# Mutating a nanobody against sporulation protein YqfC

The target is the sporulation protein YqfC from Bacillota.

Target sequence: MPRVQNIKKQFARFMDLPSEAVMNTAEVRVVGHMEVTITNHRGLVEYTTTVVRVNSPQGTIVVSGKGLFIEYLSHDELKLGGKIAGIDLQ

Starting nanobody, numbered sequentially rather than by an antibody scheme: QVQLQESGGGLVQAGGSLRLSCAVSGSFSRILSAGWYRQAPGKQREFVASIIDTGRTRYRDSVKGRFTISRDNAKNTVYLQMNSLKPEDTAVYYCNAITAEAENSARVSDYWGQGTQVTVSS

In silico complex, binder last:
Amino acid sequence: MPRVQNIKKQFARFMDLPSEAVMNTAEVRVVGHMEVTITNHRGLVEYTTTVVRVNSPQGTIVVSGKGLFIEYLSHDELKLGGKIAGIDLQ
Amino acid sequence: QVQLQESGGGLVQAGGSLRLSCAVSGSFSRILSAGWYRQAPGKQREFVASIIDTGRTRYRDSVKGRFTISRDNAKNTVYLQMNSLKPEDTAVYYCNAITAEAENSARVSDYWGQGTQVTVSS
Repeated sequence: MPRVQNIKKQFARFMDLPSEAVMNTAEVRVVGHMEVTITNHRGLVEYTTTVVRVNSPQGTIVVSGKGLFIEYLSHDELKLGGKIAGIDLQ
Repeated sequence: QVQLQESGGGLVQAGGSLRLSCAVSGSFSRILSAGWYRQAPGKQREFVASIIDTGRTRYRDSVKGRFTISRDNAKNTVYLQMNSLKPEDTAVYYCNAITAEAENSARVSDYWGQGTQVTVSS
């Protein structure tokens, strides 16, 4: 059956690539309208109280809002607080 | 342009201490975040410690309680105090800094130093 073969392919991909594929992709986590965490980013480019722009392997992530501030920042991770109005994947 | 210069690496016996320094110079208004990363031969670069401009710090679990990151804003210098060193701490240590470019500039840039060797012998 075609679906059984597809399920086996999906399981094999998960078993073969789960950590490296996930680790090389930027992940965006949003908590309410108050906090955004971006992991595996490729560099903070712009930081203001209304716009934060971050590169990722797949393109630019733009966080918009009011009173945005850095709760944590490293080469690998960004955590923003403030009033989050939008997240745009460019 | 911004330049990072590490110093303070070297050879030390297990249980010893070293203090790494990273001087940040060039055209920027402030350091938003600075950190230390390390890379042993044949391994991927790994996070060691970071400090943001508000003073919040984070550490790799294996160095907590042994390493302390700090910064001197007047000198634009970031430090890593490494105590109770172990052979597994042997690596090239790289400084990273994320800077805001100007007083009213939204632009932010990410810079790396060239690295300093730390070797811990048994």

Every structure here, and every gain, loss or tie, is computed rather than measured.

## 1. R56→F + R58→K

In the binder's CDR2, R56 hydrogen-bonds to the backbone of target E71. Binder R58 rests on target Y72 and forms a salt bridge with E77, close to the target's positive K79.

With these mutations, the binder's hold is predicted to tighten, and this candidate becomes the parent for further mutations. F56 trades the hydrogen bond for packing against target Y72, while K58 keeps its packing and salt bridge without approaching K79. Aromatic contact, reduced repulsion or both could be responsible.

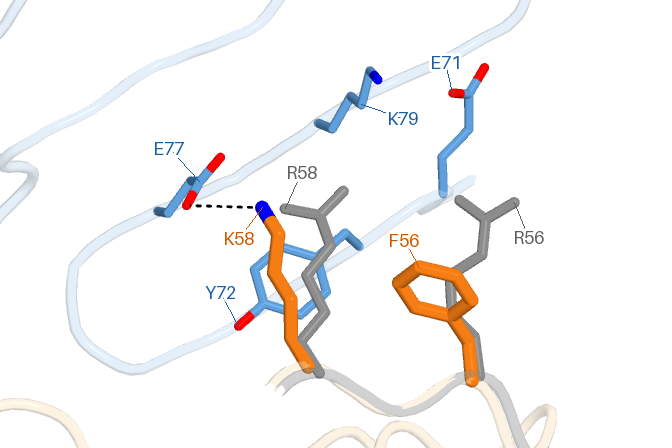
R56→F and R58→K near target E71, Y72, E77 and K79, with old side chains gray, new ones orange and target residues blue. The close-ups each come from a single predicted structure, whose polar contacts are dashed; some don't hold up in repeat predictions, and the text doesn't count them.

## 2. K58→R + R107→L + D110→E

Binder K58 contacts target Y72 and E77. In CDR3, R107 grazes target V45, and D110 hydrogen-bonds to target H75.

Predicted affinity rises relative to the parent, and all three mutations carry forward. E110 keeps the hydrogen bond and also lies against H75, plausibly thanks to its extra methylene. L107 still only grazes V45, and R58 brings back the like charge near target K79. The glutamate is an appealing explanation, but it is not isolated here.

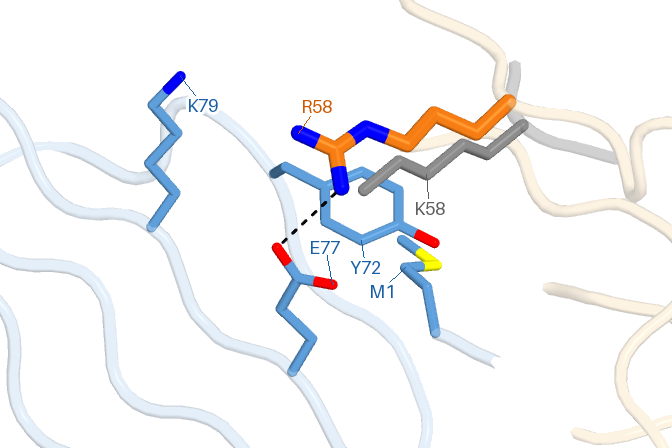
K58→R with target Y72, E77 and K79.

## 3. F56→L + V108→T + E110→D

Binder F56 sits on target Y72, and E110 engages target H75. In CDR3, V108 nestles against target L44 and V45, sharing a backbone hydrogen bond with V45.

The combination is computed to be unfavorable, so the parent stays. L56 scarcely reaches Y72, and D110 loses its packing on H75. T108 adds hydrogen bonds to the target backbone but stops packing against V45. The new polar contacts probably cannot repay the lost packing.

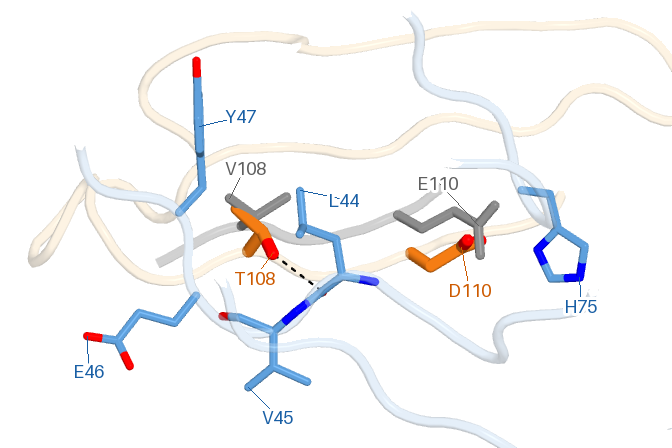
V108→T and E110→D with target L44, V45 and H75.

## 4. A106→F + V108→F

In CDR3, A106 touches target E46 and pairs its backbone with Y47. Binder V108 pairs likewise with target V45, so the loop runs alongside a target strand.

This candidate is expected to lose affinity and is dropped. The rings find contacts along target L44 to Y47, but the backbone pairing disappears, as do the bond from binder S50 and the packing of F56 on target Y72. The added bulk seems to push the loop off the strand.

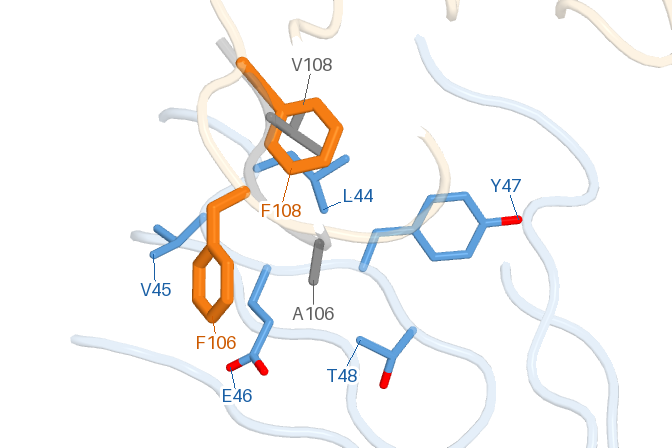
A106→F and V108→F along target L44 to T48.

## 5. T99→V + N104→D

Both positions lie in the binder's CDR3, and neither residue touches the target consistently.

The candidate behaves as an improved binder in the prediction and becomes the parent. V99 and D104 make no steady contact either, although binder L107 now settles against target E46. A shift in the loop's preferred shape is possible, but the contacts do not really explain the gain or say which mutation matters.

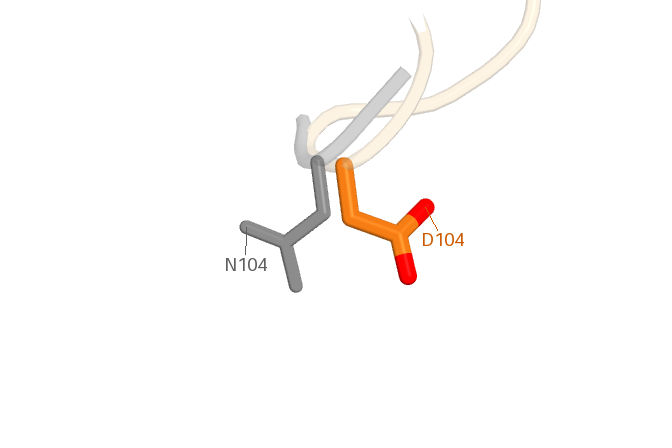
N104→D, with no target residue near enough to draw.

## 6. R58→I + A106→N

Binder R58 lies on target Y72 and salt-bridges to E77, while binder A106 pairs with the backbone of target Y47.

With these mutations, the modelled hold loosens sharply, and the parent stays. No reliable binding geometry emerges, so there are no new contacts to read. Isoleucine cannot form the salt bridge, and asparagine may fit poorly beside the strand, but either explanation is an inference.

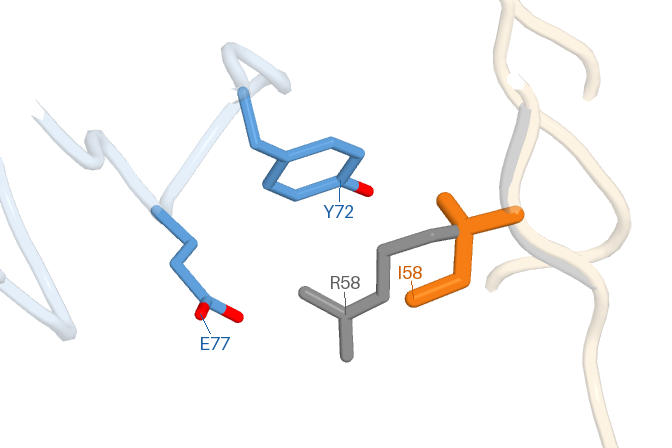
R58→I laid onto the parent's pose, with target Y72 and E77.

## 7. R30→Y + V108→F + E110→K

In CDR1, R30 brushes target Y47. Binder V108 holds target L44 and V45, and binder E110 engages target H75.

Computed affinity falls far below the parent's, and the mutations are discarded. Y30 has no lasting contact, while K110 still packs and hydrogen-bonds with H75. F108 again loses the backbone bond to V45, and the binder's S50 bond and F56 packing at target Y72 vanish. The resemblance to candidate 4 points toward F108, though the charge reversal may contribute.

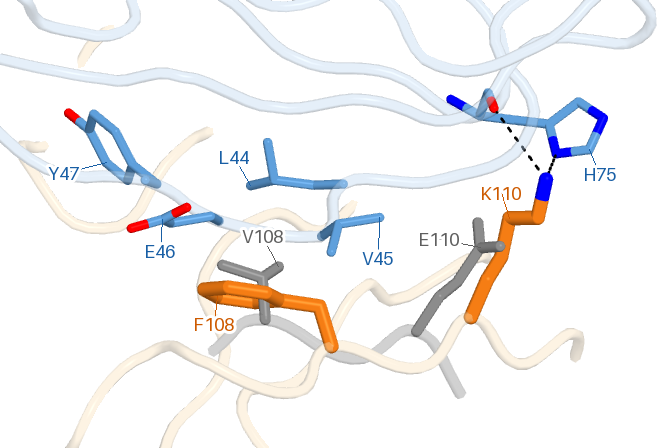
V108→F and E110→K with target L44, V45 and H75.

## 8. F56→Y + E110→D

Binder F56 leans on target Y72, and binder E110 both packs and hydrogen-bonds with target H75.

The prediction for this pair is unfavorable, leaving the parent in place. Y56 keeps the ring contact, with no new bond from its hydroxyl. D110 keeps only the hydrogen bond, and binder L107 leaves target E46. As in candidate 3, the shorter acid is a plausible cost.

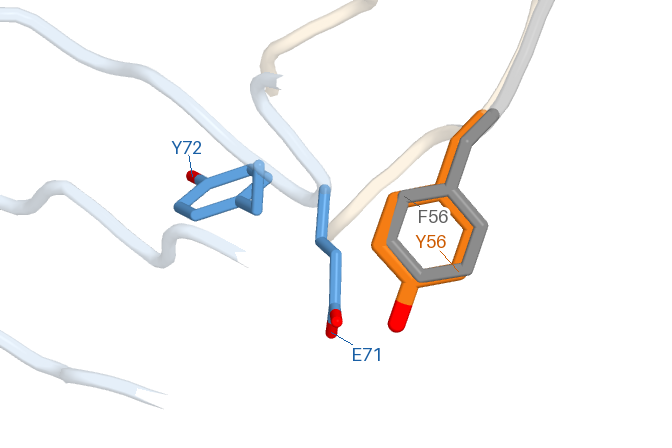
F56→Y beside target E71 and Y72.

## 9. A106→V + V108→F

Binder A106 and V108 fasten CDR3 to the backbones of target Y47 and V45, respectively.

This candidate is predicted to lose a great deal of affinity and is set aside. V106 touches target E46 and T48, and F108 touches target L44 and Y47, but the backbone pairing is gone. Backbone hydrogen bonds need close, well-aligned chains, which these larger side chains probably prevent.

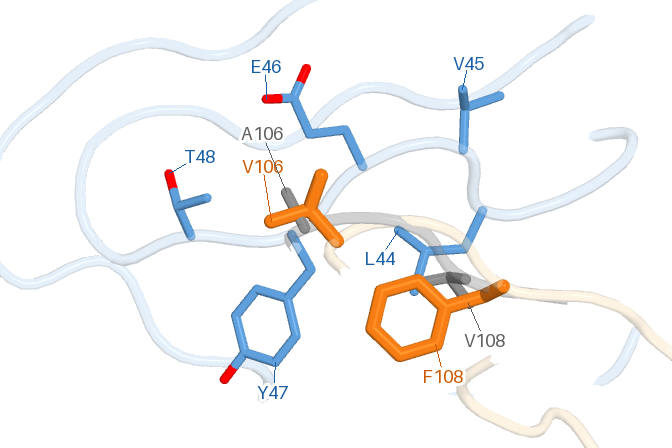
A106→V and V108→F along target L44 to T48.

## 10. I52→L + E110→D

In CDR2, I52 sits against target Y72 and L73, while binder E110 lies on target H75.

The candidate is modelled as a compromised binder and is not kept. L52 retains the same partners, but D110 again gives up its packing. Binder A106 gains contact with target E46 as L107 loses it, and binder L32 leaves target Y47. Aspartate is a recurring suspect, although leucine's different branching could also matter.

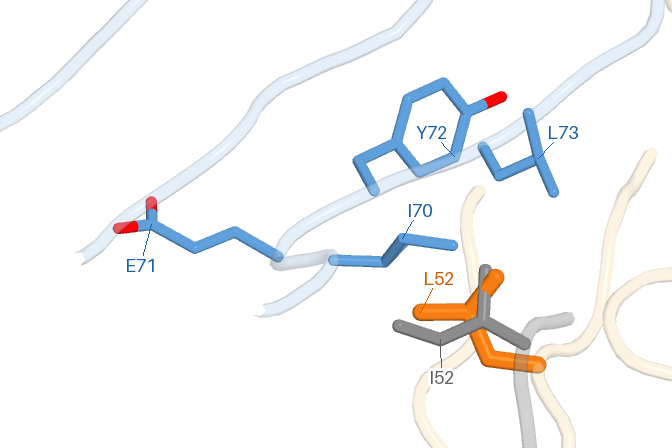
I52→L beside target I70 to L73.

## 11. A106→M + L107→K

Binder A106 bonds to the backbone of target Y47, and its neighbor L107 rests on target E46.

With both mutations present, the hold is expected to loosen, so the parent remains. M106 loses the backbone bond and only skims the target. K107 forms no salt bridge with E46 and merely grazes target V45. An opposite charge nearby probably offers little if the loop is poorly seated.

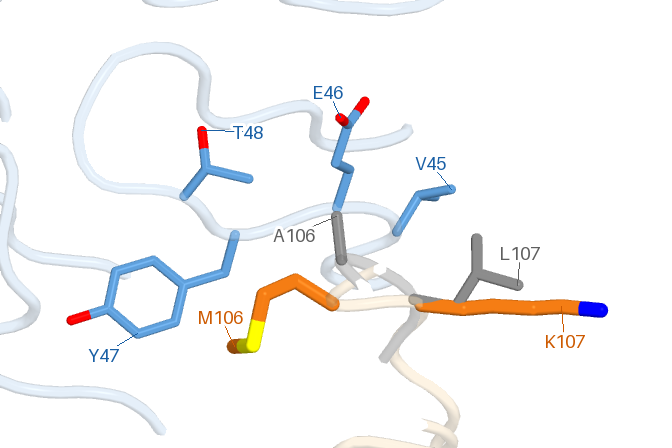
A106→M and L107→K along target V45 to T48.

## 12. R30→S + A106→G

Both binder residues meet target Y47, R30 glancingly and A106 through a backbone hydrogen bond.

Predicted affinity is roughly maintained, and the parent is retained. G106 preserves the backbone bond, S30 makes no steady contact, and binder L107 slips off target E46. This suggests that position 106 works mainly through its backbone, and that neither R30 nor the L107 contact is essential.

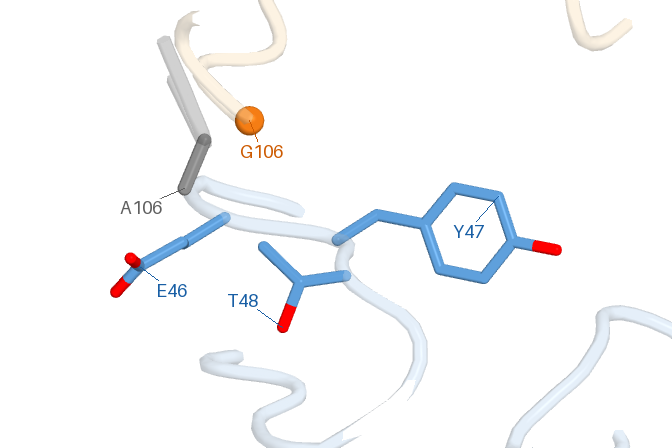
A106→G beside target E46, Y47 and T48.

## 13. R30→V + I52→L + V108→A

Binder R30 lightly meets target Y47, I52 covers target Y72 and L73, and V108 fits against target L44 and V45.

The set is computed to be strongly unfavorable and is dropped. A108 keeps its backbone bond but loses the packing on V45, and V30 has no stable partner. L52 additionally reaches target I70, while binder F56 and L107 leave target Y72 and E46. Thinner packing in both CDR2 and CDR3 may explain the loss.

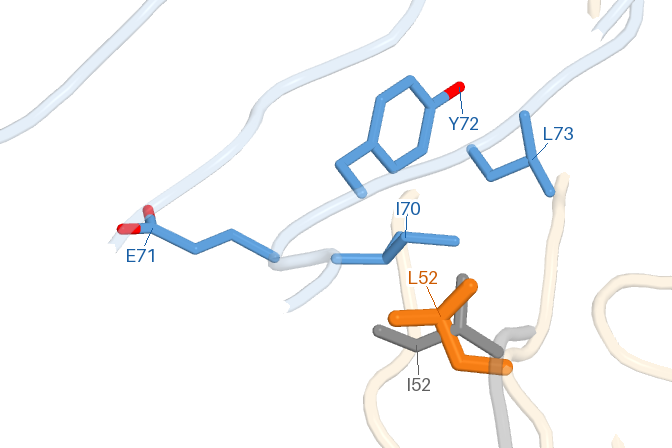
I52→L with target I70, E71, Y72 and L73.

## 14. R30→L + I98→V

Binder R30 just reaches target Y47, while I98 in CDR3 presses against target L73 and S74.

The candidate is expected to lose much of the parent's affinity and goes no further. L30 finds no steady contact, and the shorter V98 keeps only L73. Binder R58 loses its salt bridge to target E77, and L107 its contact with target E46. Trimming position 98 may let the binder shift, though the contacts only partly explain so large a drop.

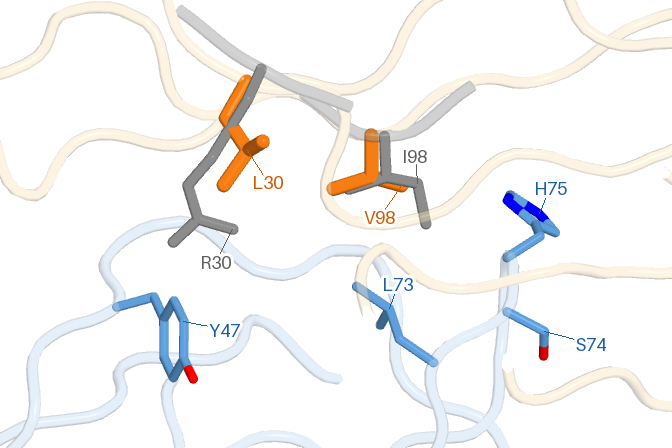
R30→L and I98→V with target Y47, L73, S74 and H75.

## 15. S50→G + A106→Y

In CDR2, S50 touches and hydrogen-bonds to target Y72. Binder A106 pairs with target Y47.

In the prediction this is a severely compromised binder, and the parent stands. The complex is too uncertain to assign contacts. Glycine removes the hydroxyl that serves Y72, and tyrosine probably crowds the strand, as other large residues at binder position 106 appear to do.

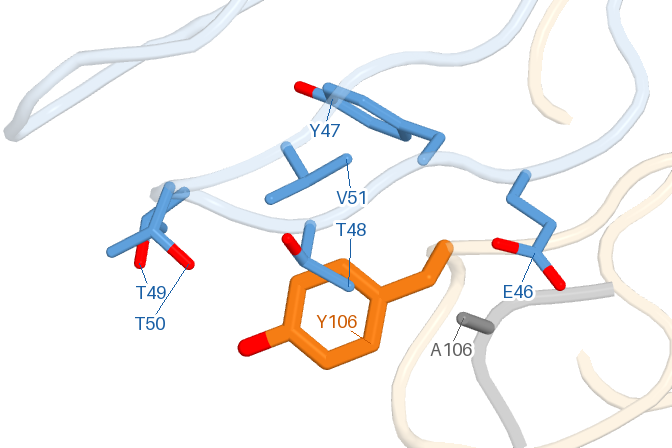
A106→Y laid onto the parent's pose, beside target E46 to V51.

## 16. S50→K + I52→L + F56→L

These three CDR2 residues all contact target Y72, with I52 also reaching target L73.

Modelled affinity drops steeply against the parent, which is kept. The binder cannot be placed with confidence. A long, charged lysine may not fit where serine sat, and leucine at 56 removes an aromatic partner, but the effects cannot be separated.

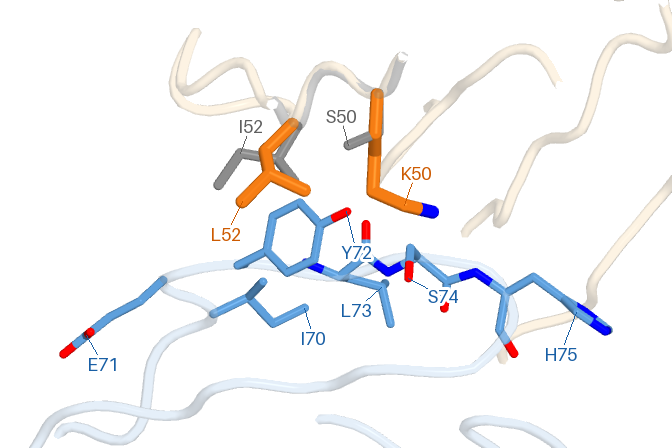
S50→K and I52→L laid onto the parent's pose, beside target I70 to H75.

## What this target wants from a binder

The best design is candidate 5, predicted to bind far better than the starting nanobody. It carries R56→F + T99→V + N104→D + R107→L + D110→E, with position 58 back to arginine, and its interface is modelled with confidence.

Final sequence: QVQLQESGGGLVQAGGSLRLSCAVSGSFSRILSAGWYRQAPGKQREFVASIIDTGFTRYRDSVKGRFTISRDNAKNTVYLQMNSLKPEDTAVYYCNAIVAEAEDSALVSEYWGQGTQVTVSS

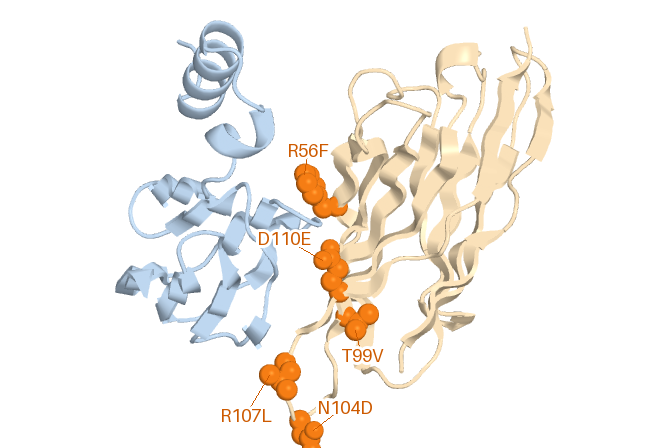
The final complex, with the target pale blue, the binder pale orange and side chains that differ from the start as orange spheres.

Along target L44 to Y47, the predictions favor a CDR3 that pairs backbone to backbone. That means alanine or glycine at binder position 106 and a compact hydrophobic valine at 108. Every candidate with a larger residue at 106, or with phenylalanine, threonine or alanine at 108, fares worse.

Around target Y72 to S74, they favor a close-fitting set of binder side chains: small, polar S50, branched I52 and I98, aromatic F56, and a positive residue at 58 to meet target E77. Binder S33 adds a hydrogen bond to the backbone of target L73.

At target H75, they favor glutamate over aspartate at binder position 110, supported by framework residues Y37, R45 and W112. Binder V99 and D104 are also favored as a pair, despite making no steady contact.

Every candidate combines mutations, so these single-position preferences remain inferences. The most consistent warning from the predictions is to avoid adding side-chain bulk at the expense of backbone pairing.